# A nanobody against a Clostridium porci response regulator

The target is a response regulator transcription factor from Clostridium porci, possibly a single domain of it.

Target sequence: MRVKNEIVISIPGLDMYPERRKIFCNGQKIFLTVKEYELLYLLSANPGKVMTYEQMYENVWKDYAQNIRNSTISYHVNNLKKKISFVLPAALFEIRCVREVGYCLEVNSK

Starting nanobody, numbered sequentially along the chain: QVQLVESGGGLVQAEGSLRLSCLVSGDTSGALSMGWYRQAPGKQREFVARIDSNGLPDYADSVRGRFTISKDNSKKTLYLQMGSLQPEDTAVYYCRLLAYRAYWGQGTQVTVSS

Co-folded model of the target and the binder:
Amino acid sequence: MRVKNEIVISIPGLDMYPERRKIFCNGQKIFLTVKEYELLYLLSANPGKVMTYEQMYENVWKDYAQNIRNSTISYHVNNLKKKISFVLPAALFEIRCVREVGYCLEVNSK
Amino acid sequence: QVQLVESGGGLVQAEGSLRLSCLVSGDTSGALSMGWYRQAPGKQREFVARIDSNGLPDYADSVRGRFTISKDNSKKTLYLQMGSLQPEDTAVYYCRLLAYRAYWGQGTQVTVSS
């Protein structure tokens, strides 16, 4: 049952309901893998902030002893970007790679 | 500078409960999440629970349903309510704040006897 205190993350064109693990692009439900969803949630919950590869590893993989390569993160980010672009080709936000640091979700508000 | 001070650890019998507290001091602007990790003797430190800036909690599978993470922003305190404790939960529990970098407390010992 949904109550008025449910957590919702909204940026232009994208609504996420993390308690239900649901995501909608312009009202159309899309399906992401677990890692794709968790990466997108982290980025969209922190718009305009650069999330470092270390922060993304620790928040999504939760295994600080594992040596996860940056290319693993890039693989998942590229896949989720393709899935969003298919449904929302003129998105008013961008997931930008910040070379050797991580990723940032930026909302194009103009 | 951020400082984290854990408290509430101790000795408890199996099936018992404890509540851990973590008092946060210093500038916490930019914090993404706060959480708990634990390290048993001879083992690697492992994730226990996390709560992000939106209040969304997440748990390791081994504690899901038994532990509850919460925070009180007015008291600058993070809590871990631990129920149905088992000897396998014996560890040093560390509070963690993730911002630009990770900040760690010095830990509090939890010992669960059979």
């Amino acid at each position: 049952m949904r109550v008025k205190n449910e957590i919702v993350i909204s940026i232009p064109g994208l609504d996420m309901y993390p308690e239900r693990r649901k995501i909608f692009c312009n009202g159309q439900k899309i399906f992401l893998t677990v890692k794709e969803y968790e990466l997108l949630y982290l980025l969209s919950a922190n718009p305009g902030k650069v999330m470092t590869y270390e922060q993304m590893y620790e928040n999504v993989w939760k295994d600080y002893a594992q040596n996860i390569r940056n290319s693993t993160i890039s693989y998942h980010v590229n896949n989720l970007k393709k899935k969003i672009s298919f449904v929302l080709p003129a998105a008013l936000f961008e997931i930008r790679c910040v070379r050797e640091v991580g990723y940032c979700l930026e909302v194009n508000s103009k | 500078q951020v400082q984290l001070v854990e408290s509430g650890g101790g000795l408890v019998q199996a099936e018992g409960s404890l509540r851990l507290s973590c008092l946060v001091s210093g500038d916490t602007s930019g914090a993404l999440s706060m959480g708990w990790y634990r390290q048993a003797p001879g083992k690697q430190r492992e994730f226990v629970a996390r709560i992000d800036s939106n209040g969304l909690p997440d748990y390791a599978d081994s504690v899901r349903g038994r532990f509850t993470i919460s925070k009180d922003n007015s008291k600058k305190t993070l809590y871990l309510q631990m129920g149905s404790l088992q000897p396998e939960d014996t560890a040093v529990y560390y509070c963690r704040l993730l911002a630009y970098r990770a900040y760690w407390g010095q830990g509090t010992q939890v010992t669960v006897s059979s």

Every structure and binding effect described here is predicted by computation rather than measured.

## CDR1 and CDR2 at the target's Tyr41 and Asn59

The first variant, S33D, is disfavored by the calculation. The binder's Ser33, in CDR1, only grazes the target's Asn59, and with aspartate the complex has no reliable model. A negative charge may be unwelcome so near the target's Glu58.

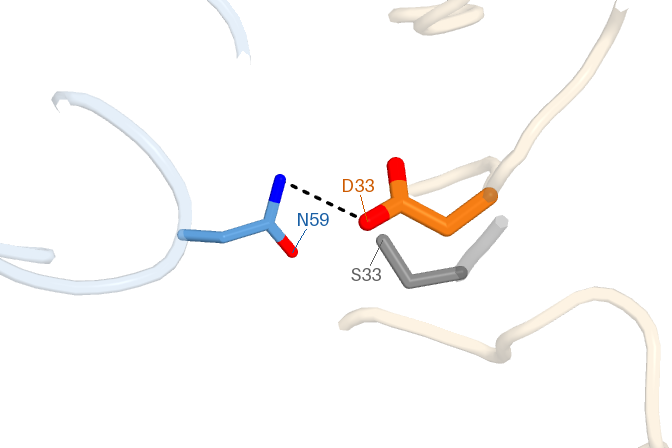
S33D beside the target's Asn59, with the old side chain gray, the new one orange and target residues blue. These views use one predicted model apiece and draw its polar contacts as dashes; some don't hold up in repeat predictions, and the text doesn't count them.

R50H+D52F+R96N is predicted to bind more weakly. In the parent sequence, Arg50 hydrogen-bonds to the target's Asn59, Asp52 hydrogen-bonds to its Tyr41, and Arg96 forms a salt bridge with its Glu58. The variant replaces all three polar partners and has no dependable placement, so no single swap can be blamed.

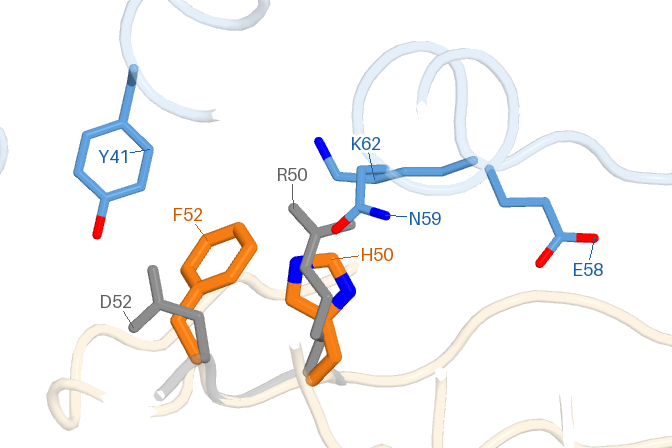
R50H and D52F overlaid on the earlier pose, with the target's Tyr41, Glu58, Asn59 and Lys62.

P57L is predicted to stabilize the complex and becomes the parent sequence. Neither proline nor leucine at this CDR2 position keeps a steady contact with the target, so contacts do not explain the gain. Releasing proline's backbone constraint may help the loop settle.

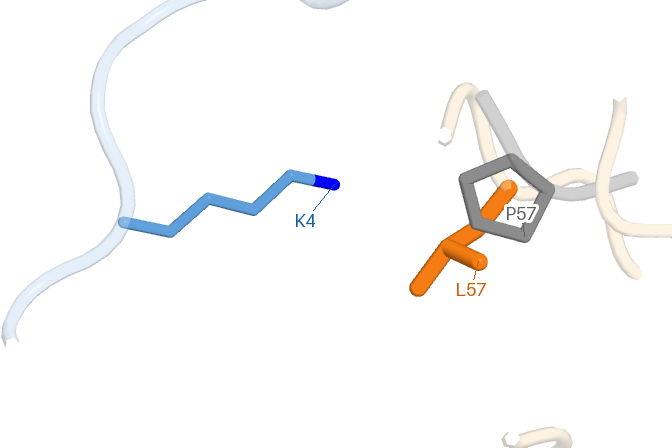
P57L with the target's Lys4.

The calculation strongly disfavors L56T. The binder's Leu56, in CDR2, rests against the target's Ile7, Pro18, Glu19 and Tyr41. Threonine is shorter and more polar, probably a poor match for this largely nonpolar patch, and the binding mode becomes uncertain.

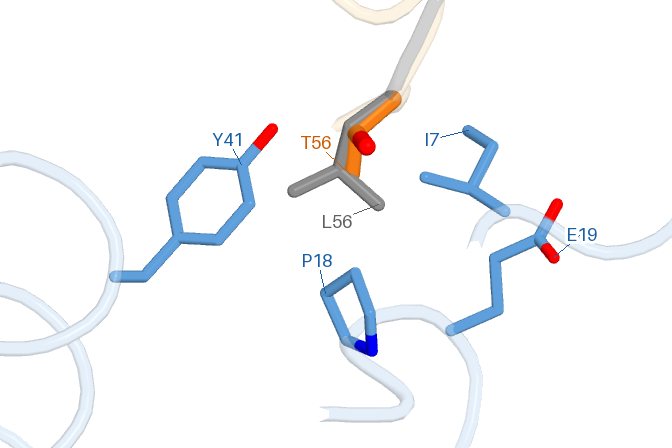
L56T overlaid on the earlier pose, with the target's Ile7, Pro18, Glu19 and Tyr41.

R50N is predicted to bind more tightly and is carried forward. The binder's Arg50 hydrogen-bonds to the target's Asn59 but sits near the like charge of its Lys62, whereas Asn50 makes no lasting contact. Elsewhere, the binder's Phe47 gains a backbone hydrogen bond to the target's Asp63, and the binder's Arg96 trades close packing against the target's Glu58 for a hydrogen bond to its backbone. In this setting, those adjustments and the relief of repulsion may outweigh the lost bonds.

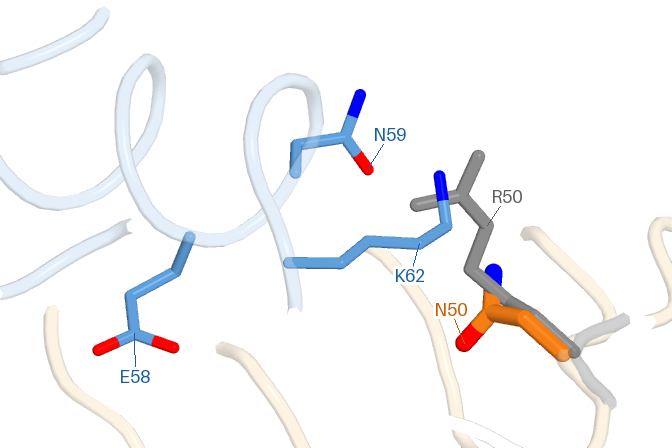
R50N with the target's Glu58, Asn59 and Lys62.

## The loops around the target's Gln55 to Lys62

L98Q is predicted to destabilize the complex greatly. In the parent sequence, Leu98 of CDR3 lies against the target's Glu58 and Asn59, while the glutamine variant cannot be placed with confidence. Even polar residues offer nonpolar carbon surfaces, which leucine presumably covers better than an amide does.

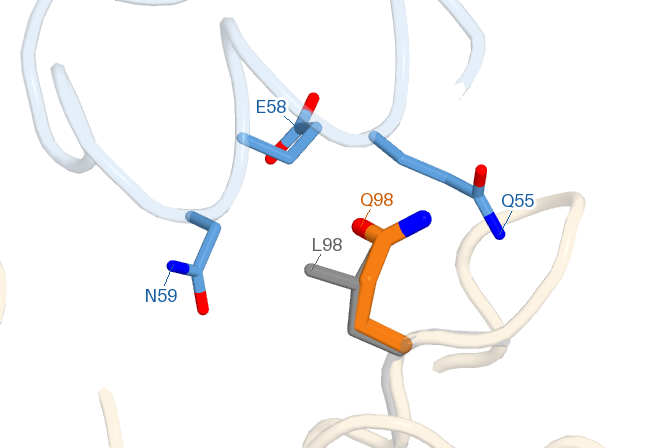
L98Q overlaid on the earlier pose, with the target's Gln55, Glu58 and Asn59.

With S33F, predicted binding is much weaker. The light touch of the binder's Ser33 on the target's Asn59 gives way to an unreliable model. The ring may be hard to accommodate among the neighbors it has in this parent sequence.

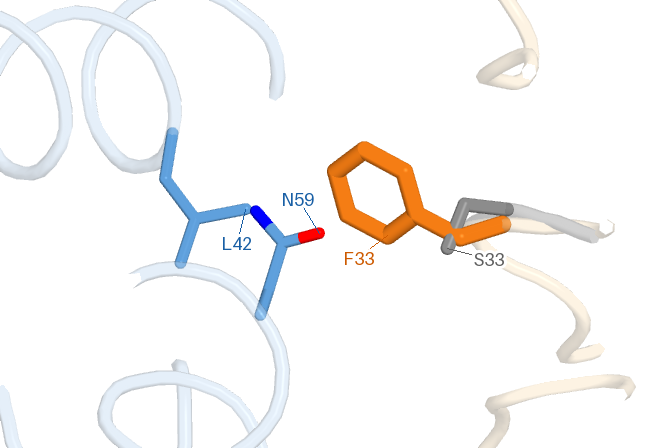
S33F with the target's Leu42 and Asn59.

Y100R is disfavored by the calculation. The binder's Tyr100, in CDR3, skims the target's Thr52, Glu54 and Gln55, while arginine brushes only Gln55. The new charge finds no salt bridge, but such faint contacts say little about the loss.

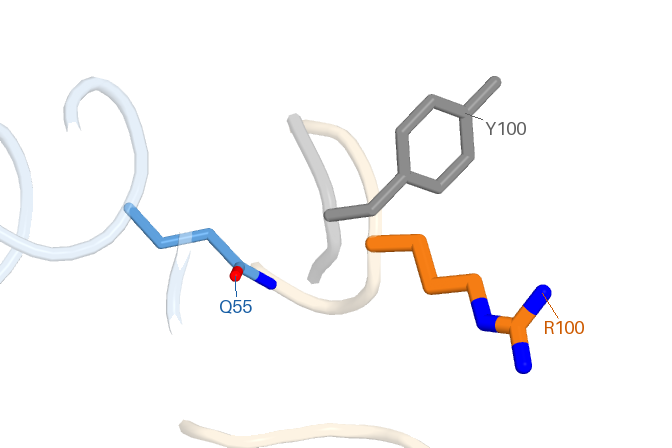
Y100R with the target's Gln55.

A large destabilization is predicted for L98G+R101A+A102G. The binder's Leu98 loses the side chain that meets the target's Glu58 and Asn59, while its Arg101 and Ala102 have only marginal contacts to lose, with the target's Glu54 and, for Ala102, Glu58. No trustworthy pose emerges. Lost packing and a floppier CDR3 are both plausible causes.

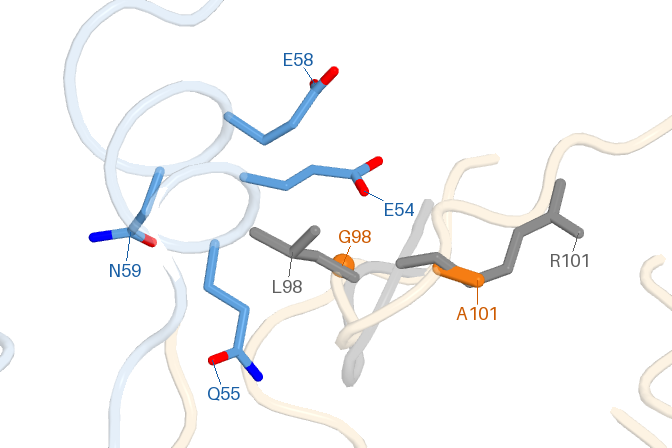
L98G and R101A overlaid on the earlier pose, with the target's Glu54, Gln55, Glu58 and Asn59.

D58L is predicted to bind far more weakly. The binder's Asp58, in CDR2, forms a salt bridge with the target's Lys62. Leucine cannot pair with that charge, which likely explains why the variant has no well-defined placement.

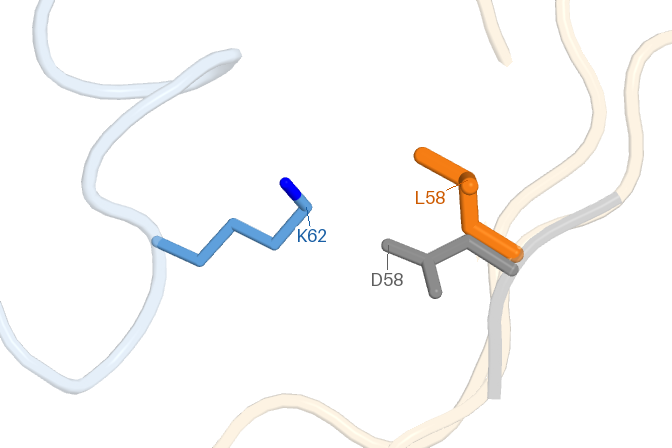
D58L with the target's Lys62.

L98H, too, is heavily disfavored by the calculation. Histidine puts a flat, polar ring where the binder's leucine meets the target's Glu58 and Asn59, and the model loses confidence. Together with the glutamine result, this suggests a preference for an aliphatic side chain.

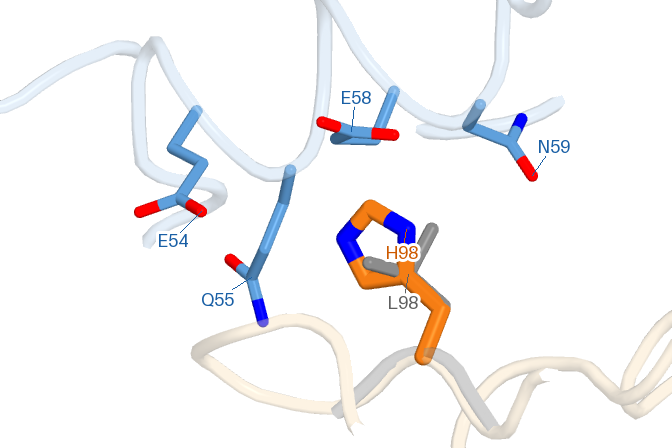
L98H overlaid on the earlier pose, with the target's Glu54, Gln55, Glu58 and Asn59.

## The Tyr41 patch and the CDR3 rim

L56I is predicted to destabilize the complex. The binder's Ile56 keeps leucine's contacts with the target's Ile7 and Pro18 but loses those with Glu19 and Tyr41. Isoleucine, like threonine, branches next to the backbone, so shape appears to matter here as well as hydrophobicity.

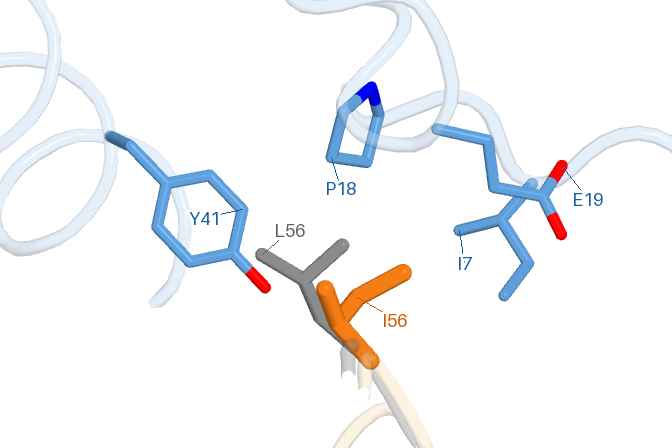
L56I with the target's Ile7, Pro18, Glu19 and Tyr41.

Y100N leaves predicted binding essentially unchanged, and the parent sequence stays. The binder's Asn100 retains only a glancing contact with the target's Gln55. Tyrosine's ring thus seems dispensable, hinting that arginine's earlier cost comes from its charge or length.

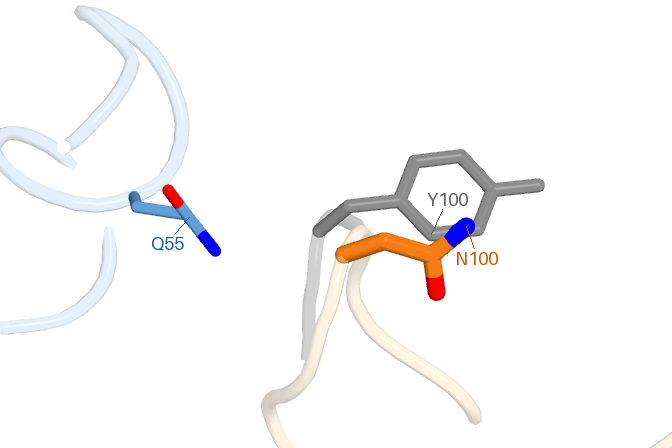
Y100N with the target's Gln55.

For N54L+L56P+A99G, the calculation predicts much weaker binding. The swaps remove the binder's Asn54, which hydrogen-bonds to the target's Tyr41, and Leu56, which covers the patch beside it. They also replace the binder's Ala99, whose backbone bonds to the target's Gln55. The resulting model is too uncertain to separate these effects.

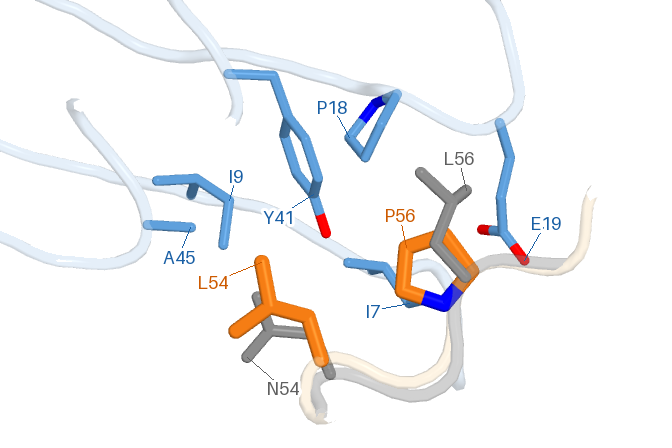
N54L and L56P overlaid on the earlier pose, with target residues including Ile7, Pro18, Glu19 and Tyr41.

## The face opposite the target's Glu58, Asn59 and Tyr41

S33F+M34V+N50R is favored by the calculation and becomes the parent sequence. The binder's Phe33 now lies against the target's Glu58 and Asn59, and the restored Arg50 hydrogen-bonds to the backbone of Asn59, although it is again near the target's Lys62. Val34, like the methionine before it, has no steady target contact.

In the binder's framework, Tyr37 gains a hydrogen bond to the target's Glu58, and both Tyr37 and Arg45 settle against the target's Tyr64. The two hydrogen bonds gained with R50N disappear, as does the touch of the binder's Leu98 on the target's Asn59. Since S33F alone is strongly disfavored, the ring apparently depends on Val34, Arg50 or both.

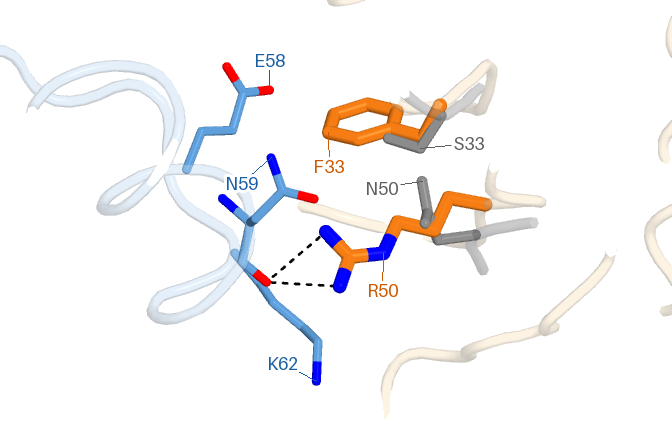
N50R and S33F with the target's Glu58, Asn59 and Lys62.

R50M is predicted to destabilize this complex severely. Methionine avoids the repulsion from the target's Lys62, but it cannot donate arginine's hydrogen bond to the backbone of the target's Asn59, and no convincing pose is found. Given that asparagine is favored alongside the binder's Ser33, the value of Arg50 seems to depend on its neighbors.

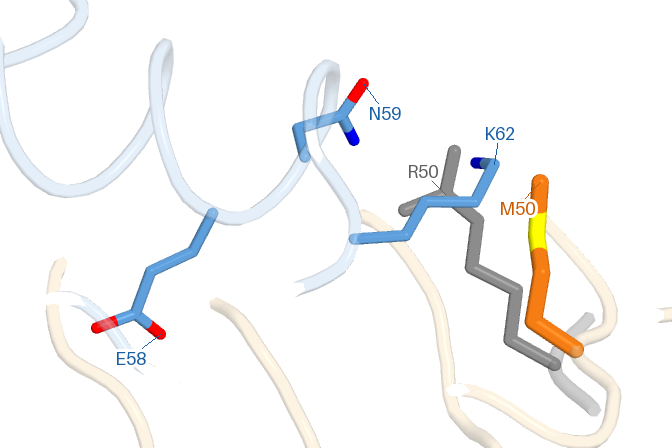
R50M with the target's Glu58, Asn59 and Lys62.

D52N is predicted to bind much more weakly. The binder's Asp52 touches and hydrogen-bonds to the target's Tyr41, while Asn52 holds no steady contact. The binder's Phe33, Arg45 and Leu56 also lose contact with the target's Asn59, Tyr64 and Tyr41, respectively, although its Arg96 gains contact with Tyr64. A carboxylate accepts hydrogen bonds more strongly than an amide, and this one may hold the wider interface in register.

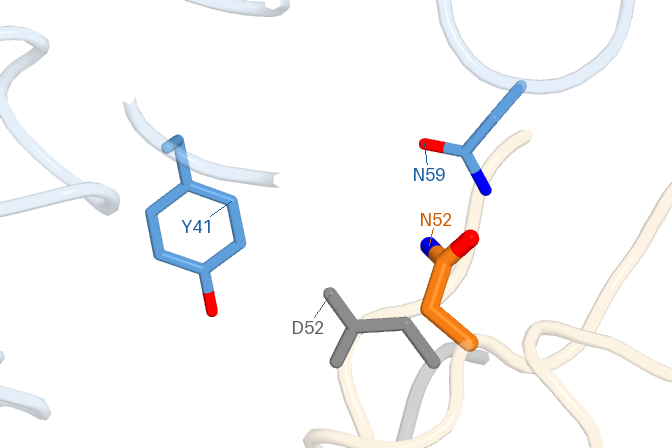
D52N with the target's Tyr41 and Asn59.

The calculation strongly disfavors F33L. Leucine is still hydrophobic but lacks the broad, flat face that the binder's Phe33 lays against the target's Glu58 and Asn59. That difference may be why its model is unreliable.

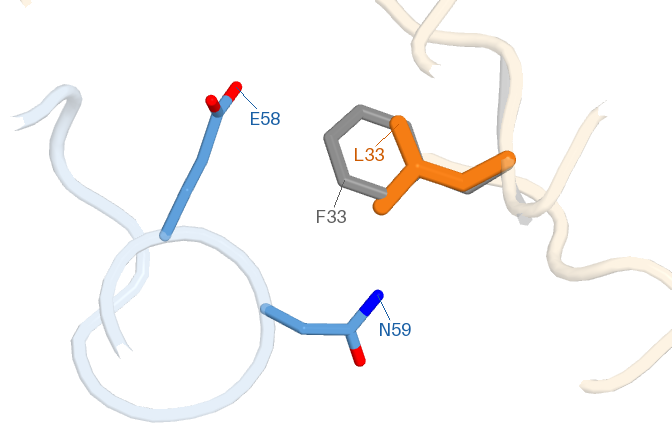
F33L with the target's Glu58 and Asn59.

D52E+L56V+Y100N is predicted to destabilize the complex sharply. It lengthens the binder's acid at the target's Tyr41, shortens the leucine beside that residue, and replaces a tyrosine that only brushes the target's Gln55. The placement is uncertain. Because Y100N alone is neutral in an earlier parent sequence, the CDR2 swaps are the likelier causes.

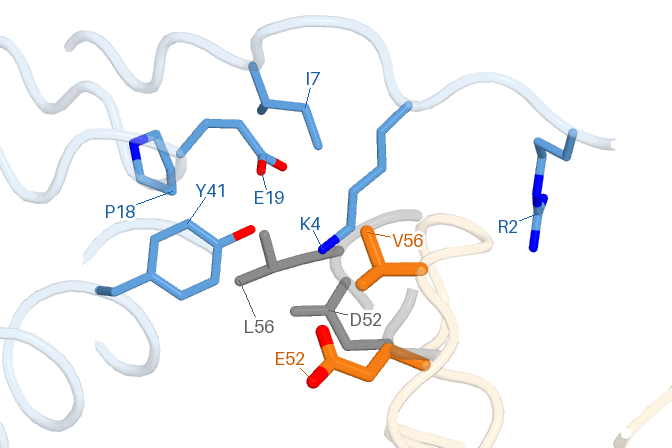
L56V and D52E with target residues including Ile7, Pro18, Glu19 and Tyr41.

## The whole interface

The best design carries S33F+M34V+P57L, with position 50 back at arginine. It has a confidently modelled interface and is predicted to bind far more tightly than the starting nanobody.

Final sequence: QVQLVESGGGLVQAEGSLRLSCLVSGDTSGALFVGWYRQAPGKQREFVARIDSNGLLDYADSVRGRFTISKDNSKKTLYLQMGSLQPEDTAVYYCRLLAYRAYWGQGTQVTVSS

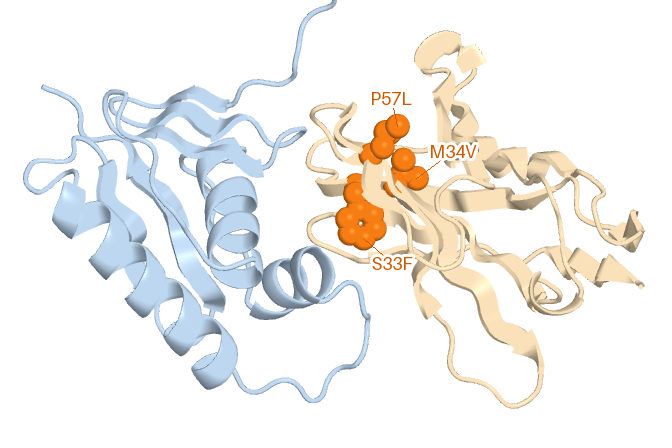
The final complex, with the target pale blue, the binder pale orange and side chains that differ from the start as orange spheres.

At the target's Tyr41 patch, the predictions favor a binder with aspartate at 52 for hydrogen bonding and leucine at 56 for nonpolar coverage, with Asn54 adding another hydrogen bond. At the target's Lys62, they favor an acidic partner, the binder's Asp58.

Along the target's Gln55, Glu58 and Asn59, they favor aliphatic Leu98 and aromatic Phe33 in the binder, the latter only in the company of Val34 and Arg50. The binder's Arg96 salt bridge, Ala99 backbone bond and framework contacts with the target's Tyr64 complete the model, though none is tested alone. Leucine is preferred to proline at binder position 57 despite making no steady contact.

The predictions argue against neutralizing the binder's Asp52 or Asp58, and against threonine or isoleucine at 56, polar residues at 98, aspartate at 33 or arginine at 100. Binder positions 33, 34 and 50 are best judged together, because a swap disfavored alone can belong to a favored combination.